# Substitutions in a minibinder against A-type ATP synthase subunit D

The target was A-type ATP synthase subunit D from Archaeoglobi.

Target sequence: MAEIKPTRMELIKLKRRIKMATRGHALLKMKRDGLIMEFREILEEAKDVIGGMVDKFNKANERITLAKAVDGVLAVRSVAISCQCEPEFTIKKKNIMGVVVPVVKREKIRRKVSEREYGVIATTARIDEAVAAYEELVDAILEVAEIETTVKRLIDEIERTKRRVNALEYRVIPTMKEAAKYITFKLEEQDRENIIRLKKIKSKMAEKEAAKKAQEEAAAAAAA

Starting binder: MDEELRKEEKARRMRELVESIKEALARFLDRAADGGGSEELDRLLARLFAQFVPALIQLAANN

Co-folded model of the target and the binder:
Amino acid sequence: MAEIKPTRMELIKLKRRIKMATRGHALLKMKRDGLIMEFREILEEAKDVIGGMVDKFNKANERITLAKAVDGVLAVRSVAISCQCEPEFTIKKKNIMGVVVPVVKREKIRRKVSEREYGVIATTARIDEAVAAYEELVDAILEVAEIETTVKRLIDEIERTKRRVNALEYRVIPTMKEAAKYITFKLEEQDRENIIRLKKIKSKMAEKEAAKKAQEEAAAAAAA
Amino acid sequence: MDEELRKEEKARRMRELVESIKEALARFLDRAADGGGSEELDRLLARLFAQFVPALIQLAANN
Repeated sequence: MAEIKPTRMELIKLKRRIKMATRGHALLKMKRDGLIMEFREILEEAKDVIGGMVDKFNKANERITLAKAVDGVLAVRSVAISCQCEPEFTIKKKNIMGVVVPVVKREKIRRKVSEREYGVIATTARIDEAVAAYEELVDAILEVAEIETTVKRLIDEIERTKRRVNALEYRVIPTMKEAAKYITFKLEEQDRENIIRLKKIKSKMAEKEAAKKAQEEAAAAAAA
Repeated sequence: MDEELRKEEKARRMRELVESIKEALARFLDRAADGGGSEELDRLLARLFAQFVPALIQLAANN
């Protein structure tokens, strides 16, 4: 930091900066606390969403195992080879207290039998249920990816906000306050020196006026 | 025993897909103000899912 000259203008500027930084510090603390509250809610939701994905994974695994046992490995393999999925998604952004997070909506993931390559020609209800279970799993995977991305972004912003709060509290504001204290002391020192100087000048001017007046009175008396 | 190993492999593949989607979402979010319907991301996701579902069903069928 360059040496700040101890002028009244610089002191006024510095005091304004301290006031702005103090206000910013208070606002950042409120943001930090709000983000932490939001993070806690989203973390609980994430646990539920991840648990749901695990449940759907287990269900899909059970359904495919049953289809293999009853309909045969070759029938299931035939469906898997011919299965093609063209999912359609809408992806948007939303803002949580200044943090941009994704919103993913599945609108047109194929679930119709006619849209499944296998479903019209050679299928059983067990194979249909297994494919439907896997499509549900795909939806759950998307939800987990969405919410885990949101959690990571909230954590990153919380850490960033904490660092900014700490920098203002322990470094930036104290440094500016010490500089203001120094400038104030120097200005008071200069004021005391100026007061002494002005008193000395005023005393010398009073002596000059007295001498001039005495000289004028003496000259007038001599004229007389 | 073999069924547990196959289930673990499927779970691993599931997590890999989740992480791939998260990377794609992160790239989408890092694009400034682009509201162009995220067509590139939609195509990437469609490709990942088109490969993932049949591969999981085929993995299950092979075991």

All structures and binding effects described here were computed rather than measured, so however plausible, they remain predictions.

## Trial 1: M14W+A26D+A46Y

In the binder's first helix, Met14 lay against target Met53, Phe57, Leu137 and Ile141, and Ala26 made a backbone hydrogen bond to target Arg153. Ala46, in the second helix, grazed target Pro87 and Phe89.

The variant scored far below the starting design and could not be placed reliably on the target. Tryptophan may have been too bulky for a site that suited flexible methionine, but any of the three substitutions could have been responsible.

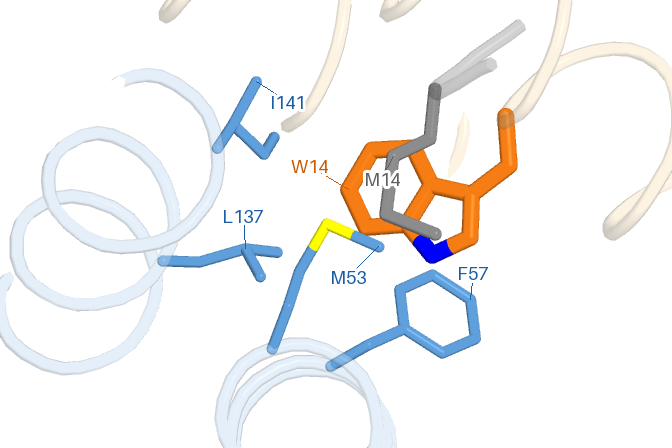
M14W beside target Met53, Phe57, Leu137 and Ile141, with the old side chain gray, the new one orange and target residues blue. Here and below, any dashes link polar atoms that lie close in one sampled model; the description keeps to bonds found in a majority of the models.

## Trial 2: E3R

Glu3, near the binder's N-terminus, had no consistent contact with the target. With its charge reversed, the design scored about level with the start, which remained the running best. Arg3 only brushed target Thr65, and binder Leu29 lost target Val100. The position was probably too peripheral for charge to matter.

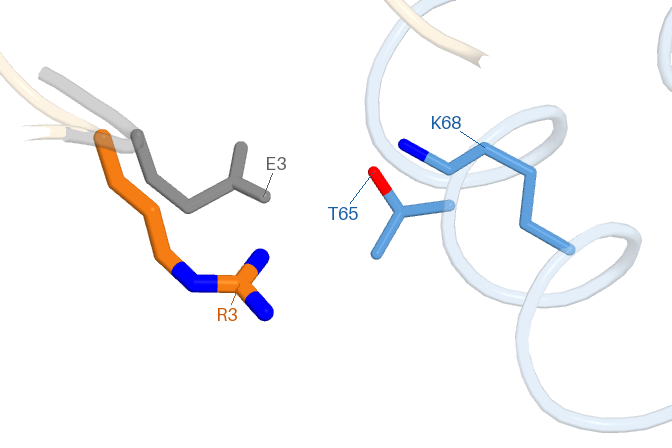
E3R with target Thr65 and Lys68.

## Trial 3: L25H

Leu25, in the binder's first helix, nestled among target Pro102, Val104, Ala145 and Thr149. Histidine there underperformed heavily in silico, and no dependable binding mode emerged. The likely cost was burying a polar ring in largely nonpolar surroundings without satisfying its hydrogen bonds.

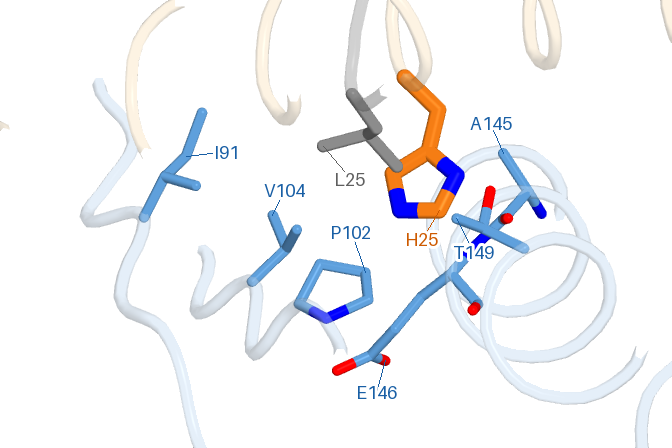
L25H, overlaid on the earlier pose, with target Pro102, Val104, Ala145 and Thr149.

## Trial 4: A26W+F52Y+I57K

Binder Ala26 hydrogen-bonded through its backbone to target Arg153. On the second helix, Phe52 touched target Ile141, and Ile57 met target Ala80 and Tyr134.

By the score, this combination was far inferior to the running best. Its placement was too uncertain to assign contacts. A lysine charge on a hydrophobic patch was one plausible cause, although the two aromatic substitutions could not be excluded.

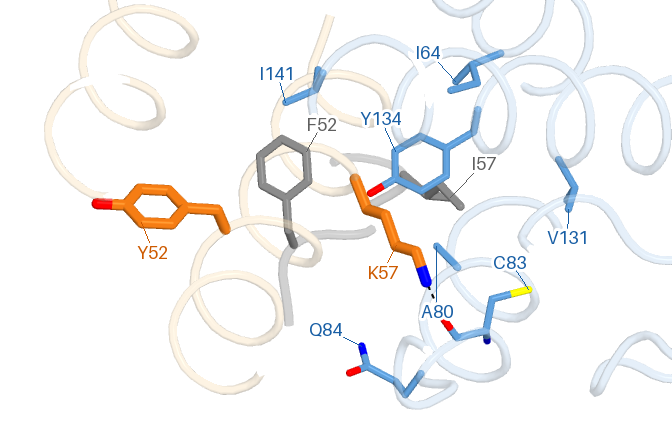
I57K and F52Y with target Ala80, Val131, Tyr134 and Ile141.

## Trial 5: E3W

Binder Glu3, which lacked a steady partner, was now replaced by tryptophan. The result was roughly a tie in silico, and the substitution was not kept. Trp3 rested on target Thr65, while binder Val53 gained target Val138 and binder Ala61 lost target Val76. As with arginine, a contact at this rim appeared to count for little.

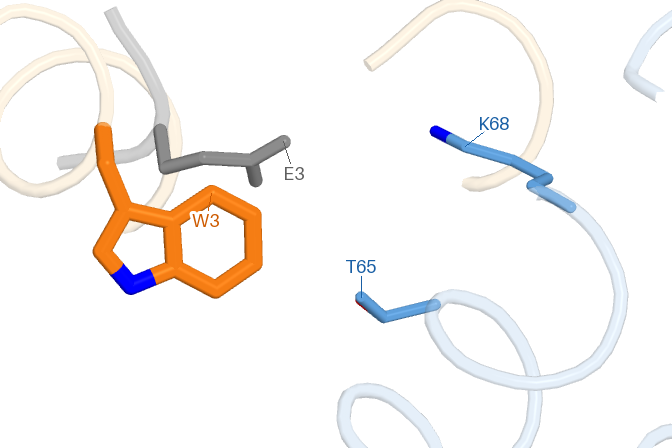
E3W with target Thr65 and Lys68.

## Trial 6: I57F

Ile57, late in the binder's second helix, sat against target Ala80 and Tyr134. Phenylalanine scored on a par with it, so isoleucine stayed.

The ring kept both partners and added target Val79 and Val131. Elsewhere, binder Ala32 and Val53 gained contacts while Leu29, Leu41 and Phe49 lost some. The site seemed to tolerate a larger hydrophobic residue, with gains and losses perhaps cancelling.

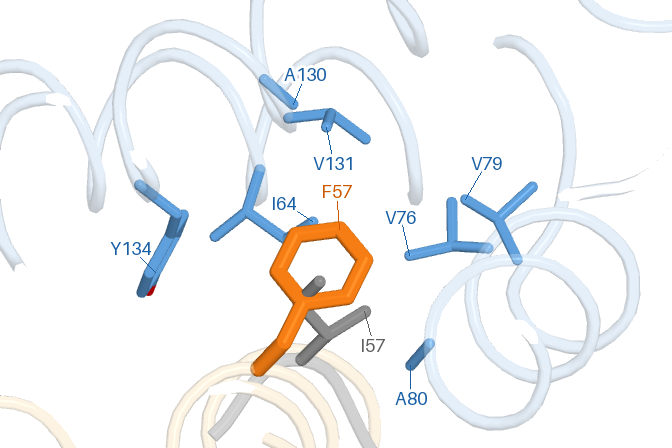
I57F with target Val79, Ala80, Val131 and Tyr134.

## Trial 7: L29D

From the binder's first helix, Leu29 reached target Lys93, Val100, Val101, Pro102 and Arg153. The aspartate variant fell far below the running best in score and gave no credible complex. Despite the nearby positive charges, a short carboxylate probably could not replace leucine's nonpolar packing or repay the cost of shedding water.

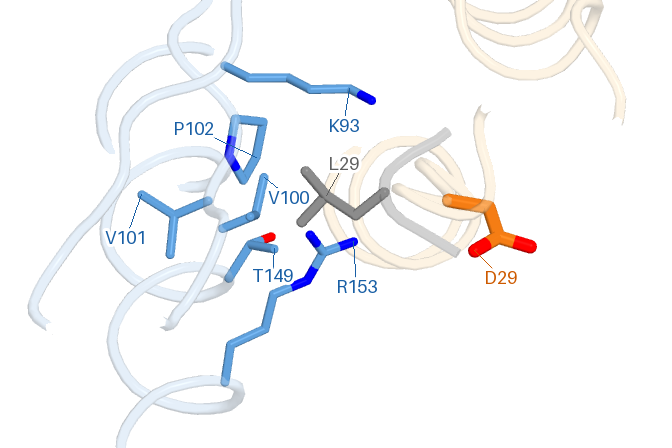
L29D with target Lys93, Val100, Val101, Pro102 and Arg153.

## Trial 8: D42I+A46W+A60T

All three positions lay in the binder's second helix. Asp42 skimmed target Phe89 and Ile91, and Ala46 skimmed target Pro87 and Phe89. Ala60 touched target Ile64 and made a backbone hydrogen bond to target Lys68.

Together the substitutions underperformed severely in silico, leaving the binding geometry unresolved. As in trial 1, a large aromatic occupied position 46, which suggested crowding, though neither trial isolated it.

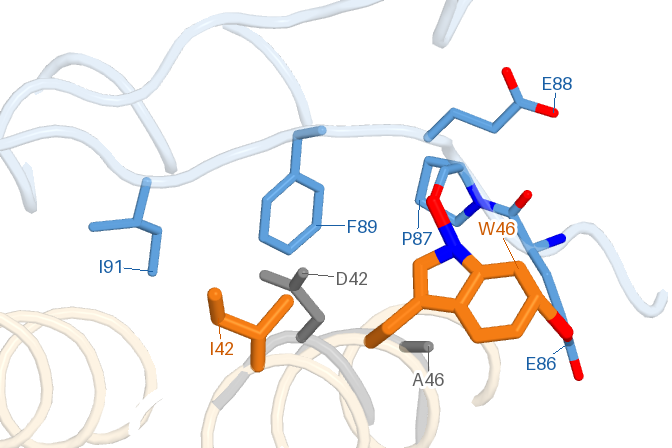
A46W and D42I with target Pro87, Phe89 and Ile91.

## Trial 9: A60S

Here binder Ala60, which packed against target Ile64 and bonded through its backbone to target Lys68, was changed alone. Serine outperformed alanine in silico by a wide margin, and this design became the running best.

Ser60 preserved both interactions. Binder Ile57 gained target Ile64 and Val79, while binder Val18, Leu29 and Leu56 lost target Ile141, Val100 and Tyr134, respectively. A small hydroxyl may have suited the space near target Tyr134, but the contacts did not explain so large a gain.

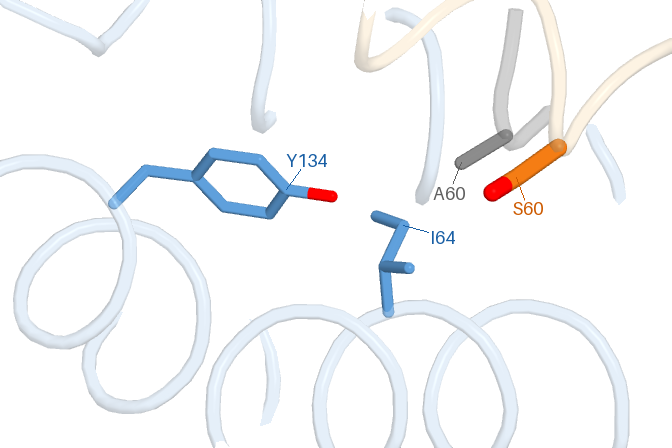
A60S with target Ile64 and Tyr134.

## Trial 10: A11L+K22R+F49S

On the binder's first helix, Ala11 touched target Phe57, and Lys22 lay along target Ala145 and Glu148, forming a salt bridge with the latter. On the second, Phe49 contacted target Pro87, Phe89, Val138, Ile141 and Leu142.

The variant scored far below the A60S design, with no trustworthy docking arrangement. Removing the well-packed Phe49 ring seemed the likeliest cause, since serine could not fill its space, but the other substitutions may have contributed.

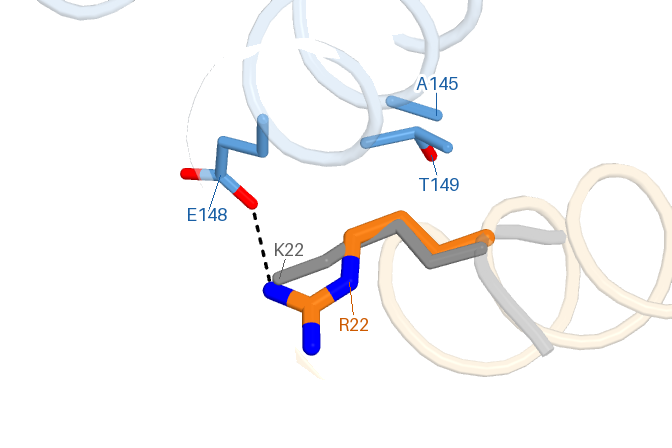
K22R with target Ala145, Glu148 and Thr149.

## Trial 11: V53Q

Val53, in the binder's second helix, leaned on target Cys83. Glutamine proved greatly inferior by the score, and the binder's position became uncertain. A longer, polar side chain presumably fitted poorly where compact valine had met a nonpolar surface.

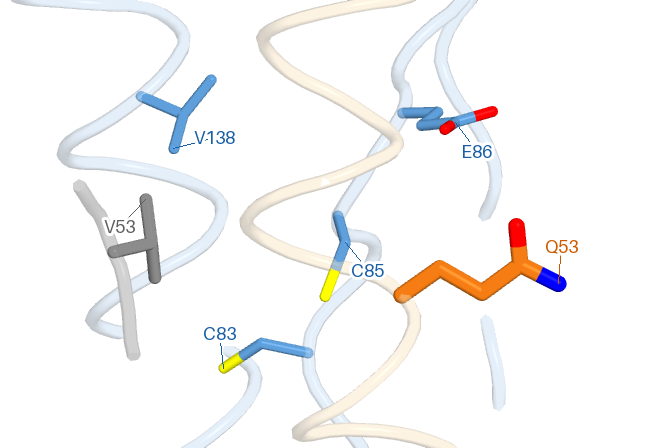
V53Q, overlaid on the earlier pose, with target Cys83, Cys85, Glu86 and Val138.

## Trial 12: N63D

Asn63, the binder's last residue, made only glancing contact with target Lys68. The substitution left the score essentially unchanged and was not carried forward. Asp63 found no steady partner, probably because the chain end was too mobile to hold a salt bridge.

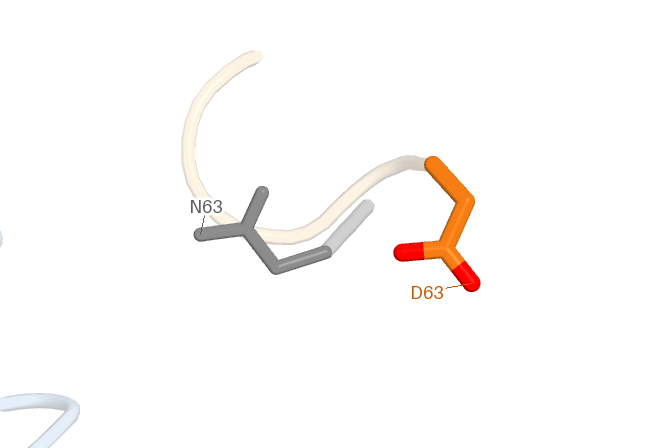
N63D, with the old binder overlaid on the new pose and no target residue close enough to draw.

## Trial 13: L25F+A46G+A50K

Binder Leu25 was packed against target Pro102, Ala145 and Thr149. In the second helix, Ala46 lightly touched target Cys85, Glu86 and Phe89, and Ala50 just reached target Cys85.

This design was superior by the score and replaced the running best. The binder shifted, with Phe25 settling on target Val138, Ile141 and Leu142. Lys50 lay along target Gln84, Cys85 and Glu86, while Gly46 made only faint contact. Binder Val18 gained target Met53, Phe57 and Ile141, as binder Lys7 and Lys10 left Phe57. Fuller hydrophobic packing plausibly helped, and glycine may have made room for the shift, but the credit could not be divided.

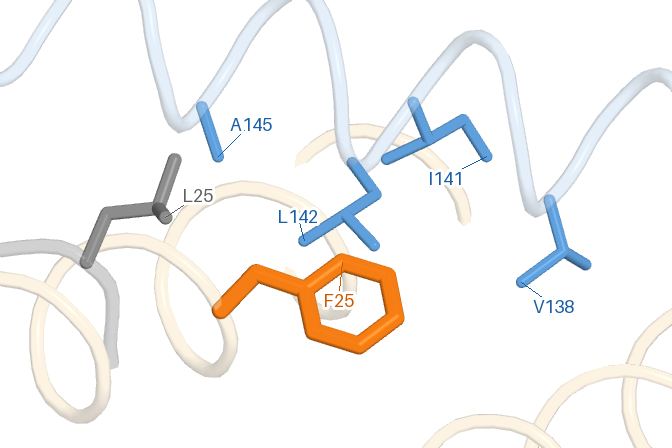
L25F, with the old binder overlaid on the new pose, beside target Val138, Ile141, Leu142 and Ala145.

## Trial 14: K22R+A33N+N62D

Binder Lys22 now stretched across target Ile141, Val144 and Ala145 to its salt bridge with Glu148. Ala33, late in the first helix, touched target Pro102 and made a backbone hydrogen bond to target Lys93. Asn62, ending the second helix, hydrogen-bonded to target Arg77.

The variant underperformed the running best in silico. The binder moved again, and Arg22 kept the salt bridge but lost target Ile141 and Val144. Asn33 merely grazed target Lys93, and Asp62 gave up the Arg77 bond. Binder Lys7 regained target Phe57 and Asn58, but Val18 lost its hydrophobic partners. These losses probably added up, with no single substitution clearly at fault.

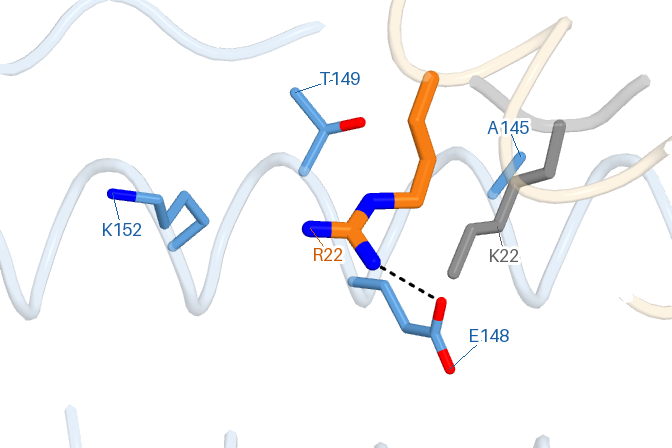
K22R, with the old binder overlaid on the new pose, beside target Ala145, Glu148, Thr149 and Lys152.

## Trial 15: F25V

Binder Phe25 covered target Val138, Ile141 and Leu142. With valine in its place, the design scored far below the running best.

Val25 reached only target Leu142 and Ala145. Other contacts were reshuffled: binder Phe49 gained target Leu142 as binder Leu45 lost it, and binder Val18 lost target Met53. Taken with the histidine result, this suggested that position 25 needed both bulk and nonpolar character.

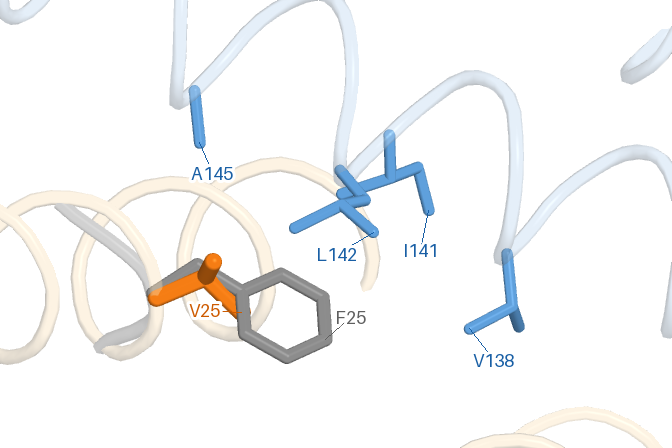
F25V with target Val138, Ile141, Leu142 and Ala145.

## The final design and what the target wanted

The best design came from trial 13, carried L25F+A46G+A50K+A60S, and scored far above the start, with a confidently predicted interface.

Final binder: MDEELRKEEKARRMRELVESIKEAFARFLDRAADGGGSEELDRLLGRLFKQFVPALIQLSANN

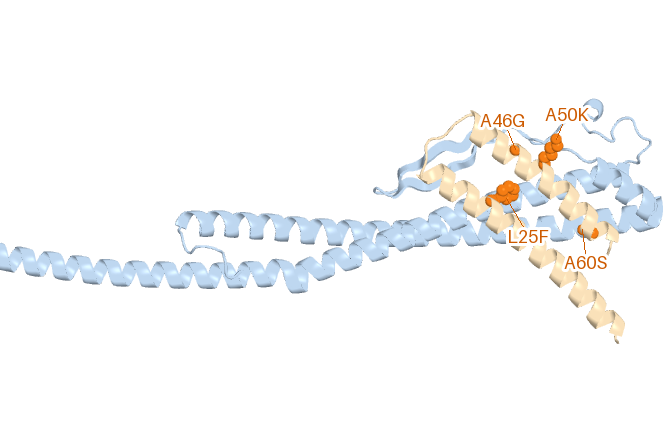
The final complex, with the target pale blue, the binder pale orange and side chains that differ from the start as orange spheres.

The predictions favored a broad hydrophobic face spanning both binder helices. At its center, Phe25 covered target Val138, Ile141 and Leu142. Around it, binder Val18 met target Met53 and Phe57, Leu29 met target Pro102 and Val104, and Leu45 and Phe49 met target Phe89. Compact, nonpolar Val53 lay on target Val138, and position 57 accepted isoleucine or phenylalanine against target Tyr134.

At the edges, the favored design used polar residues. Binder Lys22 paired with target Glu148, Asp30 and Asp34 with target Arg153, and Asn62 with target Arg77, while Lys50 lined the target loop around Cys85. Ser60, the only substitution that improved the score when tried alone, hydrogen-bonded to target Tyr134 in the final model.

The predictions disfavored polar or charged replacements at binder positions 25, 29 and 53, and a small side chain at 25. Less certainly, because they came only in combinations, bulk at 46, serine at 49 and lysine at 57 also looked worth avoiding. Substitutions at positions 3 and 63 made little computed difference.